Side-chain substitutions in a minibinder against a gamma-glutamylcyclotransferase

The starting design is a 66-residue helical minibinder that lays its second and third helices, and the tail that follows them, against a gamma-glutamylcyclotransferase from Carnobacteriaceae. All structures and binding effects described here are inferred by computation, and none has been observed experimentally.

Target sequence: MKQYYIAYGSNMHHEWMKDLLKDAVYMGTSFLEQYCLAFRGKDVGYLTLEESKEDKVPVVIWEINTHEHERLLDEYEDYPILYDKVYVSIMFQERLIKGMMYVMKDYPYIKPEQAYYNMVKEAYIAHQFDITYLEKALIKEKNEKNKKESR

Starting design: GVTEEEIEELRRLARSKDPKARGRFMELHIKISKKIAASDDEEANKKAQAIKLEAKKEFLKTHKYQ

Computed backbone of the complex, before any changes:
Amino acid sequence: MKQYYIAYGSNMHHEWMKDLLKDAVYMGTSFLEQYCLAFRGKDVGYLTLEESKEDKVPVVIWEINTHEHERLLDEYEDYPILYDKVYVSIMFQERLIKGMMYVMKDYPYIKPEQAYYNMVKEAYIAHQFDITYLEKALIKEKNEKNKKESR
Amino acid sequence: GVTEEEIEELRRLARSKDPKARGRFMELHIKISKKIAASDDEEANKKAQAIKLEAKKEFLKTHKYQ
């Protein structure tokens, strides 16, 4: 059984993804409307999504096997400890499709480790995505930390 | 080509509990993948690919958030 997987972080990286999910099919790119990126986590930051009415996030769409590929993704994402699964409708090539994505559970804002950030940035460049989406997520981490401290 | 030093570092990062090792493993894994793709040495590529995939299995087992 096949399904669409929406990647917005490390799994947009072609070289990484080929070895993580052998035979996953790259379908193309799109925008996920009404979401924004954030860095959250326990010890270091990883990408997640938050609902944001006036924002969007560039994403990669993969076609994956629901059994073997999804099991490997669950292991990589440490589902259901770190991330949950969310199913959404997304516009892809002028068609509305249903996609699965991982969204981190309620963890604090935290800066990413540099090698992880650079790896995602490389994926952004390779897909010709606007890197300011990533930069905004770093700025958001700092701003949310400042709000918490000033309360 | 892929060096013995890169292979040893990949294995070390795969087993490391350092929170920063996850990103460093992925970065090196990608570097090795690019070197394999750029090389026509089939014997060396086969060995490097096998080691890389073994290290990925260890990485997935080690890098949990529990």

The binder's Phe25, Met26, His29, Ile30 and Phe59 gather around the target's Trp16, while its Ser33, Gln49, Lys52 and Lys56 make polar contacts with the target's Asp19. Each variant is built on the incumbent, the best design so far. Substituted residues always belong to the binder, and the partners they touch to the target.

The first variant combines K56R and L60R. Lys56 packs on the target's Asp19 and Leu20 and hydrogen-bonds to the Asp19 backbone, while Leu60 rests on Glu75 and Tyr76. Versus the incumbent, the pair is predicted to bind far worse. Arg56 loses the hydrogen bond, Arg60 hardly reaches the target, and the binder's Phe59 leaves Trp16 and Tyr76. Two bulky cations probably suit this largely nonpolar patch poorly.

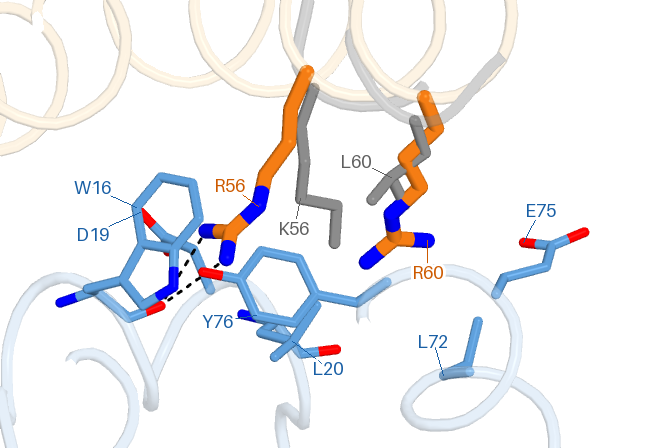
K56R and L60R near the target's Asp19, Leu20, Glu75 and Tyr76, with old side chains gray, new ones orange and target residues blue. In every panel, a dashed line is a polar contact in that particular model; a bond that most other predictions lack is treated as absent in the text.

R22V and E27Y come next. Arg22 packs on the target's Tyr46 and Tyr76 and bonds to the latter's backbone; Glu27 touches Ala115. With both installed, the design is expected to prove a superior binder, and it becomes the incumbent. Val22 keeps only Tyr46, but Tyr27 spreads over Ala115, Asn118, Met119 and Glu122, hydrogen-bonding to the last. Covering this helix, and removing an acid near Glu122, plausibly outweighs the loss.

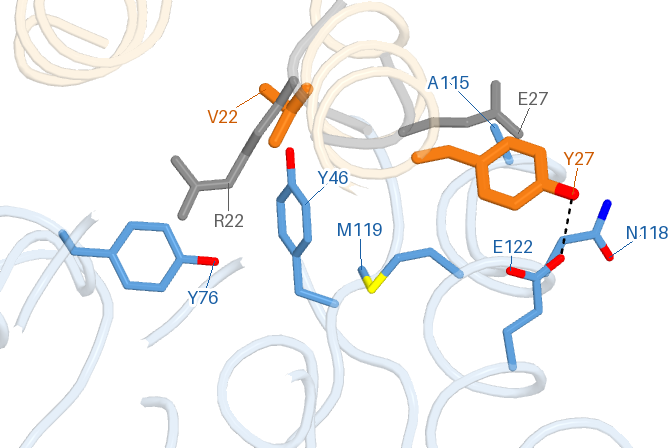
R22V and E27Y with the target's Tyr46, Tyr76, Ala115, Met119 and Glu122.

Y27N replaces that tyrosine, while Q49Y alters a glutamine that now only grazes the target's Asp19. If these are engineered in, the target is predicted to find the binder a far looser partner. Asn27 bonds to the Ala115 backbone and touches Met119 but covers less of the helix, and Tyr49 finds no lasting partner. Lost nonpolar coverage is a likely cause.

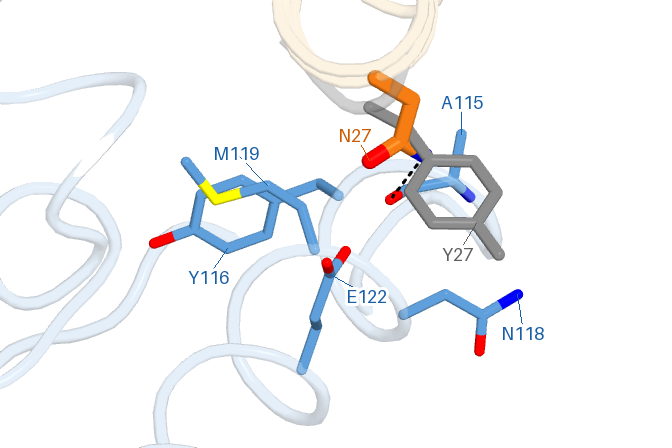
Y27N beside the target's Ala115, Asn118, Met119 and Glu122.

G23E and K34R alter a glycine lying just off the target's Glu113, Ala115 and Tyr116, and a lysine that packs on Glu15 and pairs with Glu122. Given both, the binder is expected to bind far worse. No reliable bound arrangement emerges, so contacts cannot explain the result, although a glutamate might be crowded here and repelled by Glu113.

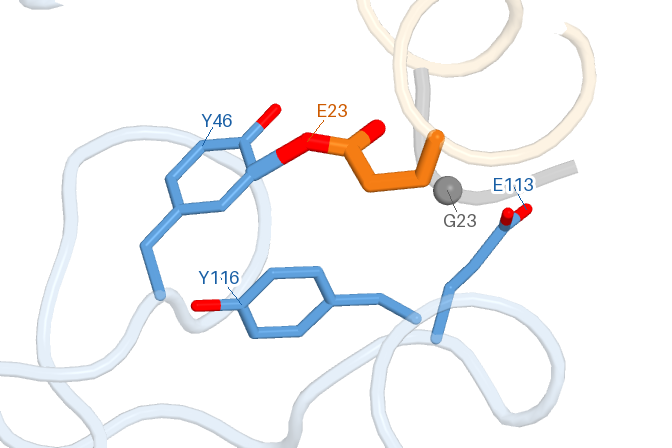
G23E with the target's Tyr46, Glu113 and Tyr116.

Another variant joins K20N, F25A and F59Y. Lys20 leans on the target's Glu113, and both phenylalanines pack on Trp16. Modelled binding is far worse than the incumbent's. Asn20 still meets Glu113, but Ala25 loses contact and Tyr59 only brushes Trp16. Stripping the aromatic packing from the tryptophan is the probable cost.

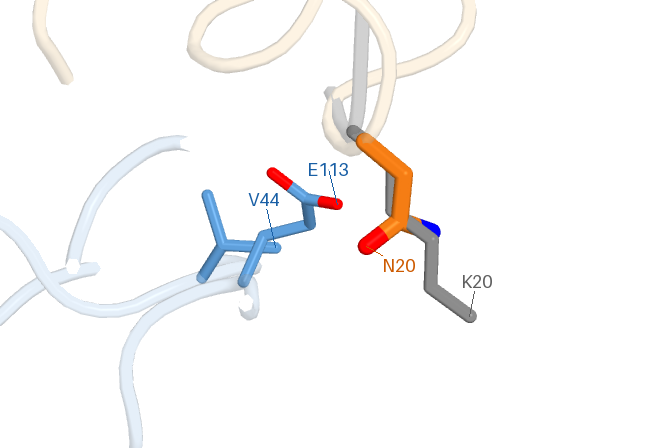
K20N near the target's Val44 and Glu113.

F25S and S33P change residues resting on the target's Trp16 and Glu15, respectively. With these installed, the design is predicted to be a greatly inferior binder. Ser25 makes no steady contact, and although Pro33 still touches Glu15, the binder's His29 lets go of Asp19. Proline lacks the amide hydrogen a helix needs, so distortion may compound the loss of the ring.

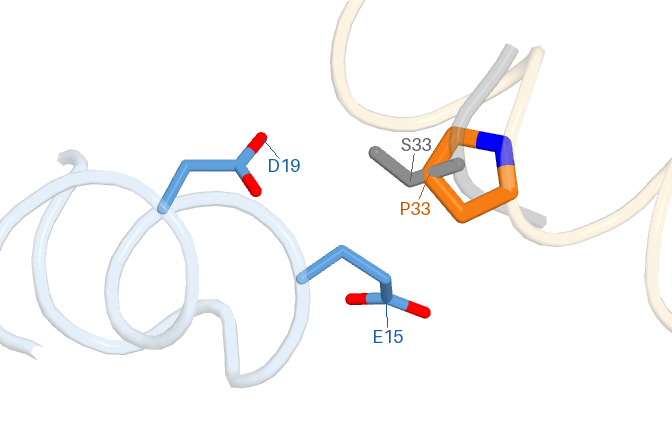
S33P beside the target's Glu15 and Asp19.

Y27M, S33N and K56I are made together. Tyr27 covers the target's helix from Ala115 to Glu122, Ser33 touches Glu15, and Lys56 now lies on Trp16 and Asp19, bonding to the Trp16 backbone. The target is expected to find this variant a tighter partner, and all three substitutions are carried forward. Met27 keeps Ala115 and Met119, while Asn33 packs on Lys18 and hydrogen-bonds to Asp19 and the Glu15 backbone. Ile56 rests on Asp19, and the binder's Phe59 and Leu60 gain Tyr76 and Leu20, respectively. Added polar anchoring and closer nonpolar packing may both contribute.

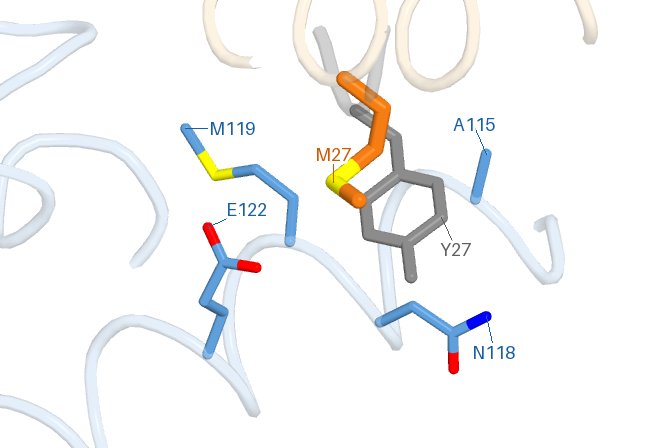
Y27M with the target's Ala115, Asn118, Met119 and Glu122.

F25W and L60M replace the phenylalanine on the target's Trp16 and the leucine on Leu20 and Tyr76. Given this pair, the binder is predicted to bind worse. Both new residues keep those partners, and Met60 adds Glu75, but the binder's Ile30 leaves Trp16 and Met119 and its Lys34 loses the Glu122 salt bridge. The larger ring may displace the second helix.

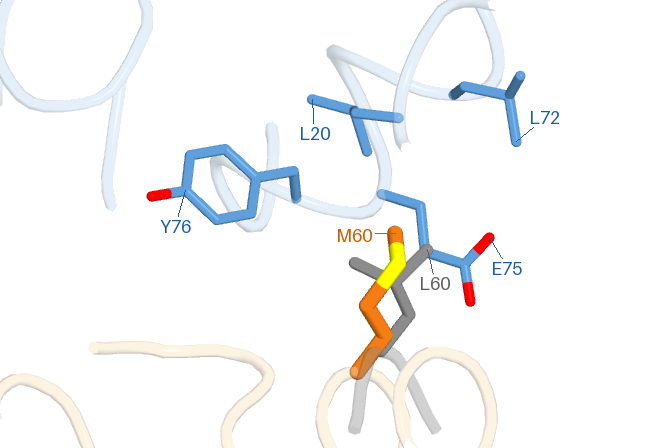
L60M among the target's Leu20, Leu72, Glu75 and Tyr76.

G23A adds a methyl group where glycine scarcely meets the target, and F25Q exchanges the ring on Trp16 for an amide. Versus the incumbent, the computed binding is worse. Ala23 gains the target's Ala115 and Tyr116, but Gln25 holds nothing steadily and the binder's Met27 leaves Ala115. The missing ring fits the earlier pattern, though the methyl may also intrude.

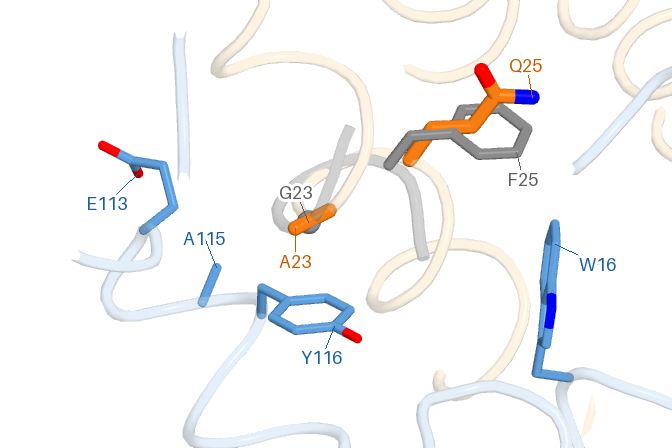
G23A and F25Q with the target's Trp16, Glu113, Ala115 and Tyr116.

V22M and R24K alter the valine on the target's Tyr46 and the arginine paired with Glu113. With both installed, the design is predicted to be a roughly equivalent binder, and the incumbent stays. Met22 reaches Tyr76 as well as Tyr46, whereas Lys24 touches Glu113 without a salt bridge. A gain and a loss may cancel.

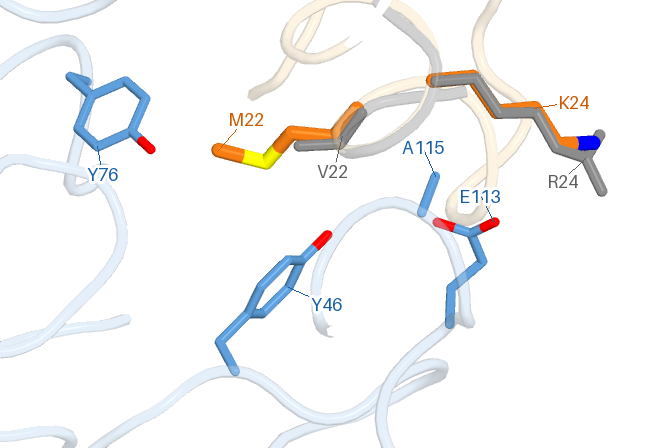
V22M and R24K near the target's Tyr46, Tyr76 and Glu113.

R24Y replaces the same arginine, and L60G removes the side chain lying on the target's Leu20 and Tyr76. If both are introduced, the target is expected to find the binder a looser partner. Tyr24 packs on Ala115 in place of pairing with Glu113, and Gly60 only skims Glu75. The lost charge, the lost packing and glycine's weak helix preference could each matter.

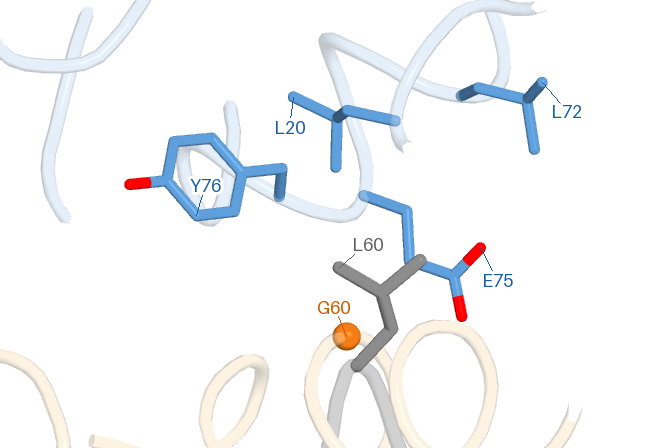
L60G with the target's Leu20, Leu72, Glu75 and Tyr76.

V22Y, R24G and K64Y change the valine on the target's Tyr46, the arginine on Glu113 and a tail lysine glancing off Asp78. Given all three, the binder is predicted to bind worse. Tyr22 packs on Tyr46, Tyr76 and Tyr116 and hydrogen-bonds to Ser10 and Tyr76, but Gly24 forfeits the salt bridge and Tyr64 engages nothing. Those new contacts apparently cannot offset the accompanying changes.

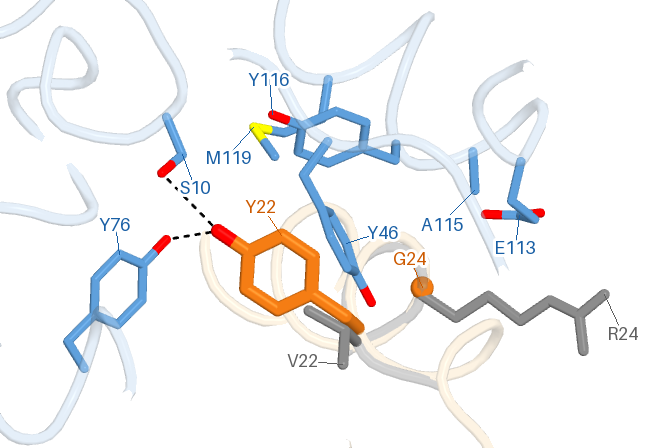
V22Y and R24G with the target's Ser10, Tyr46, Tyr76, Glu113 and Tyr116.

I56V shortens the residue on the target's Asp19, and Y65M replaces a tail tyrosine that now touches only Ile81. Against the incumbent, predicted binding is worse. Val56 barely reaches Trp16 and Asp19, Met65 has no stable partner, and the binder's Lys34 parts from Glu122. Both new side chains seem to fill their sites less well.

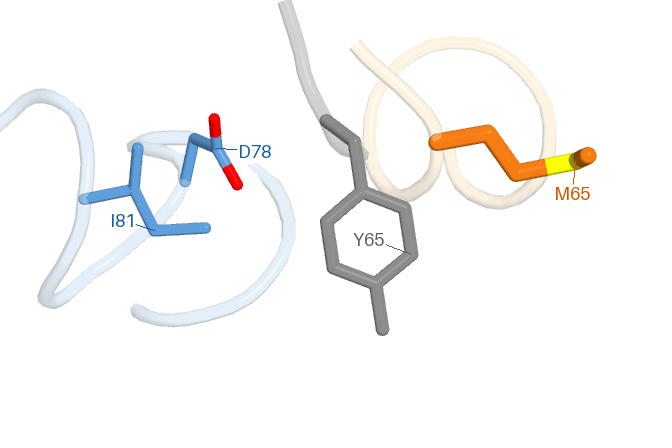
Y65M beside the target's Asp78 and Ile81.

M26F and L60F introduce rings where methionine contacts the target's Trp16, Tyr76 and Met119 and leucine contacts Leu20 and Tyr76. With these installed, the design is modelled as a far inferior binder. Phe26 trades Tyr76 for Ser10 and Phe60 adds Trp16, but the binder's Ile30 loses Trp16 and its Arg24 loses the Glu113 salt bridge. Rigid bulk probably overfills the centre of the interface.

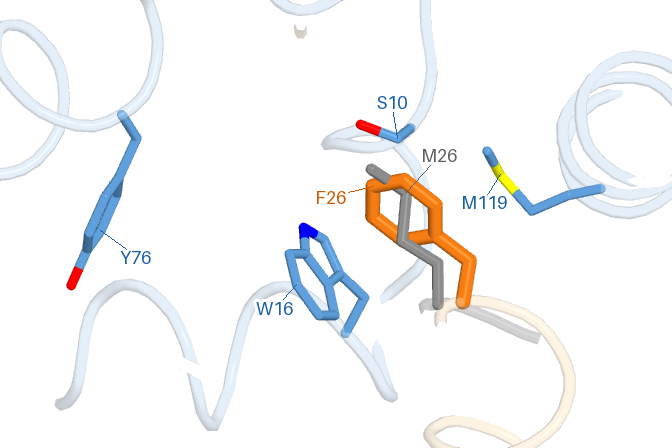
M26F among the target's Ser10, Trp16, Tyr76 and Met119.

V22R returns the original arginine in place of the valine on the target's Tyr46, and Y65F removes the hydroxyl from the tyrosine on Ile81. The target is predicted to find this variant a tighter partner, and it becomes the incumbent. Arg22 recovers Tyr76 and its backbone hydrogen bond, while Phe65 packs on Tyr46, Asp78 and Leu82 and bonds through its backbone to Asp78. Both plausibly secure this edge of the site. The result also suggests, without isolating it, that E27Y drove the earlier gain.

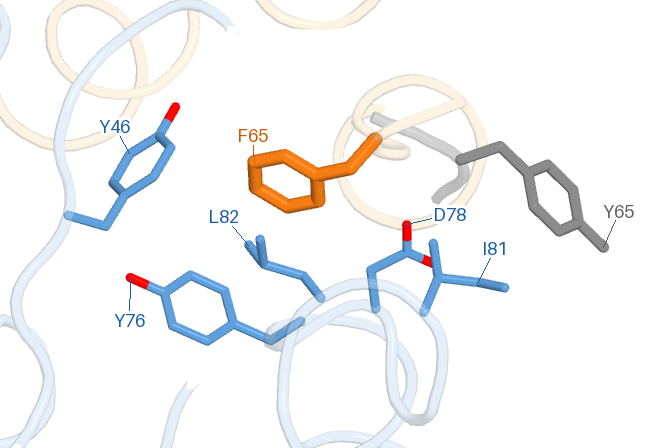
Y65F with the target's Tyr46, Asp78, Ile81 and Leu82.

G23L enlarges the glycine near the target's Ala115 and Tyr116, and K52E reverses the charge of a lysine paired with Asp19. Given both, the binder is expected to bind far worse. It adopts a different pose, with Leu23 on His13, Glu15 and Met119 and Glu52 out of contact. Crowding at one site and repulsion at the other could each dislodge it.

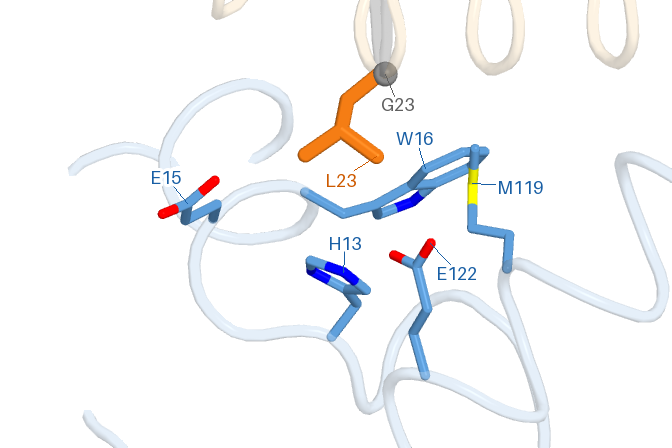
G23L near the target's His13, Glu15 and Met119, with the old binder laid onto the new pose.

I56V is next paired with F59W. Ile56 now lies on the target's Trp16 and Asp19, and Phe59 on Trp16 and Tyr76. Versus the incumbent, the pair is predicted to bind far worse. Val56 loses steady contact, while Trp59 keeps both partners. Valine again appears too short and the indole may fit awkwardly, though the contacts hardly explain so large a drop.

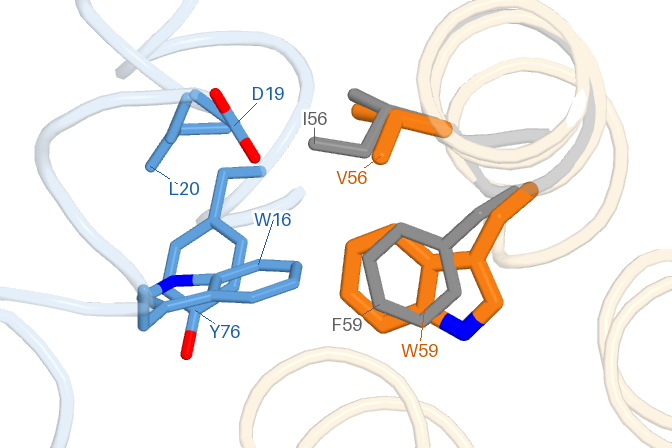
I56V and F59W with the target's Trp16, Asp19, Leu20 and Tyr76.

P19E and L53D place acids where proline touches the target's Asp43 and Val44 and leucine touches Asp19. With both installed, the design is expected to prove about an equivalent binder, and the incumbent stays. Each acid lies near a like charge, but Glu19 bonds to the Val44 backbone and Asp53 forms a salt bridge with the target's Lys22, which may compensate.

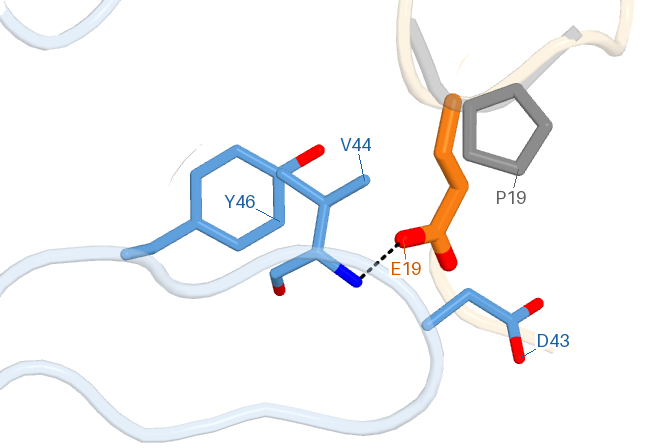
P19E beside the target's Asp43, Val44 and Tyr46.

The best design overall is therefore the incumbent established by V22R and Y65F. It differs from the start by E27M, S33N, K56I and Y65F, has a confidently modelled interface, and is predicted to bind far better.

Final design: GVTEEEIEELRRLARSKDPKARGRFMMLHIKINKKIAASDDEEANKKAQAIKLEAIKEFLKTHKFQ

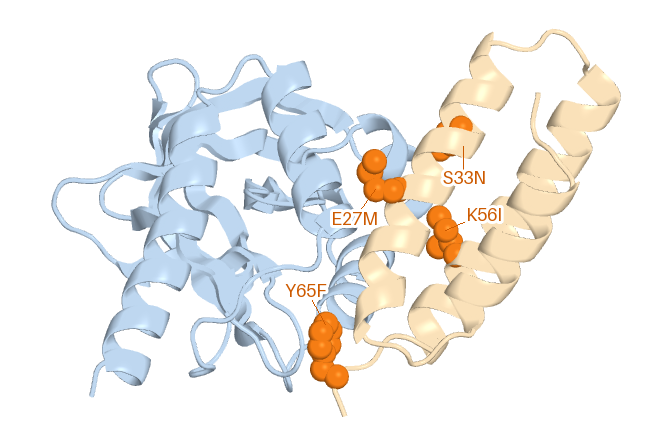
The whole final complex, with the target pale blue, the binder pale orange and the side chains that differ from the start as orange spheres.

The predictions favor a closely fitted, mostly nonpolar shell around the target's Trp16, Leu20, Tyr76 and Met119, supplied by the binder's Phe25, Met26, Ile30, Ile56, Phe59 and Leu60. Binder position 27 appears to need a sizeable hydrophobic residue, methionine or tyrosine, over the target's Ala115 and Met119. The binder's His29, Asn33 and Lys52 provide polar partners for the target's Asp19, and its Arg24 and Lys34 pair with the target's Glu113 and Glu122. Arg22 and Phe65 of the binder hold the edge around the target's Tyr46, although position 22 tolerates alternatives, as do 19 and 53.

Because every substitution had companions, advice on single positions remains an inference. Within that limit, the predictions disfavor enlarging the binder's Gly23, resizing its central hydrophobic side chains in either direction, placing proline or glycine within the contact helices, and giving up the positive charge at 24 or 52.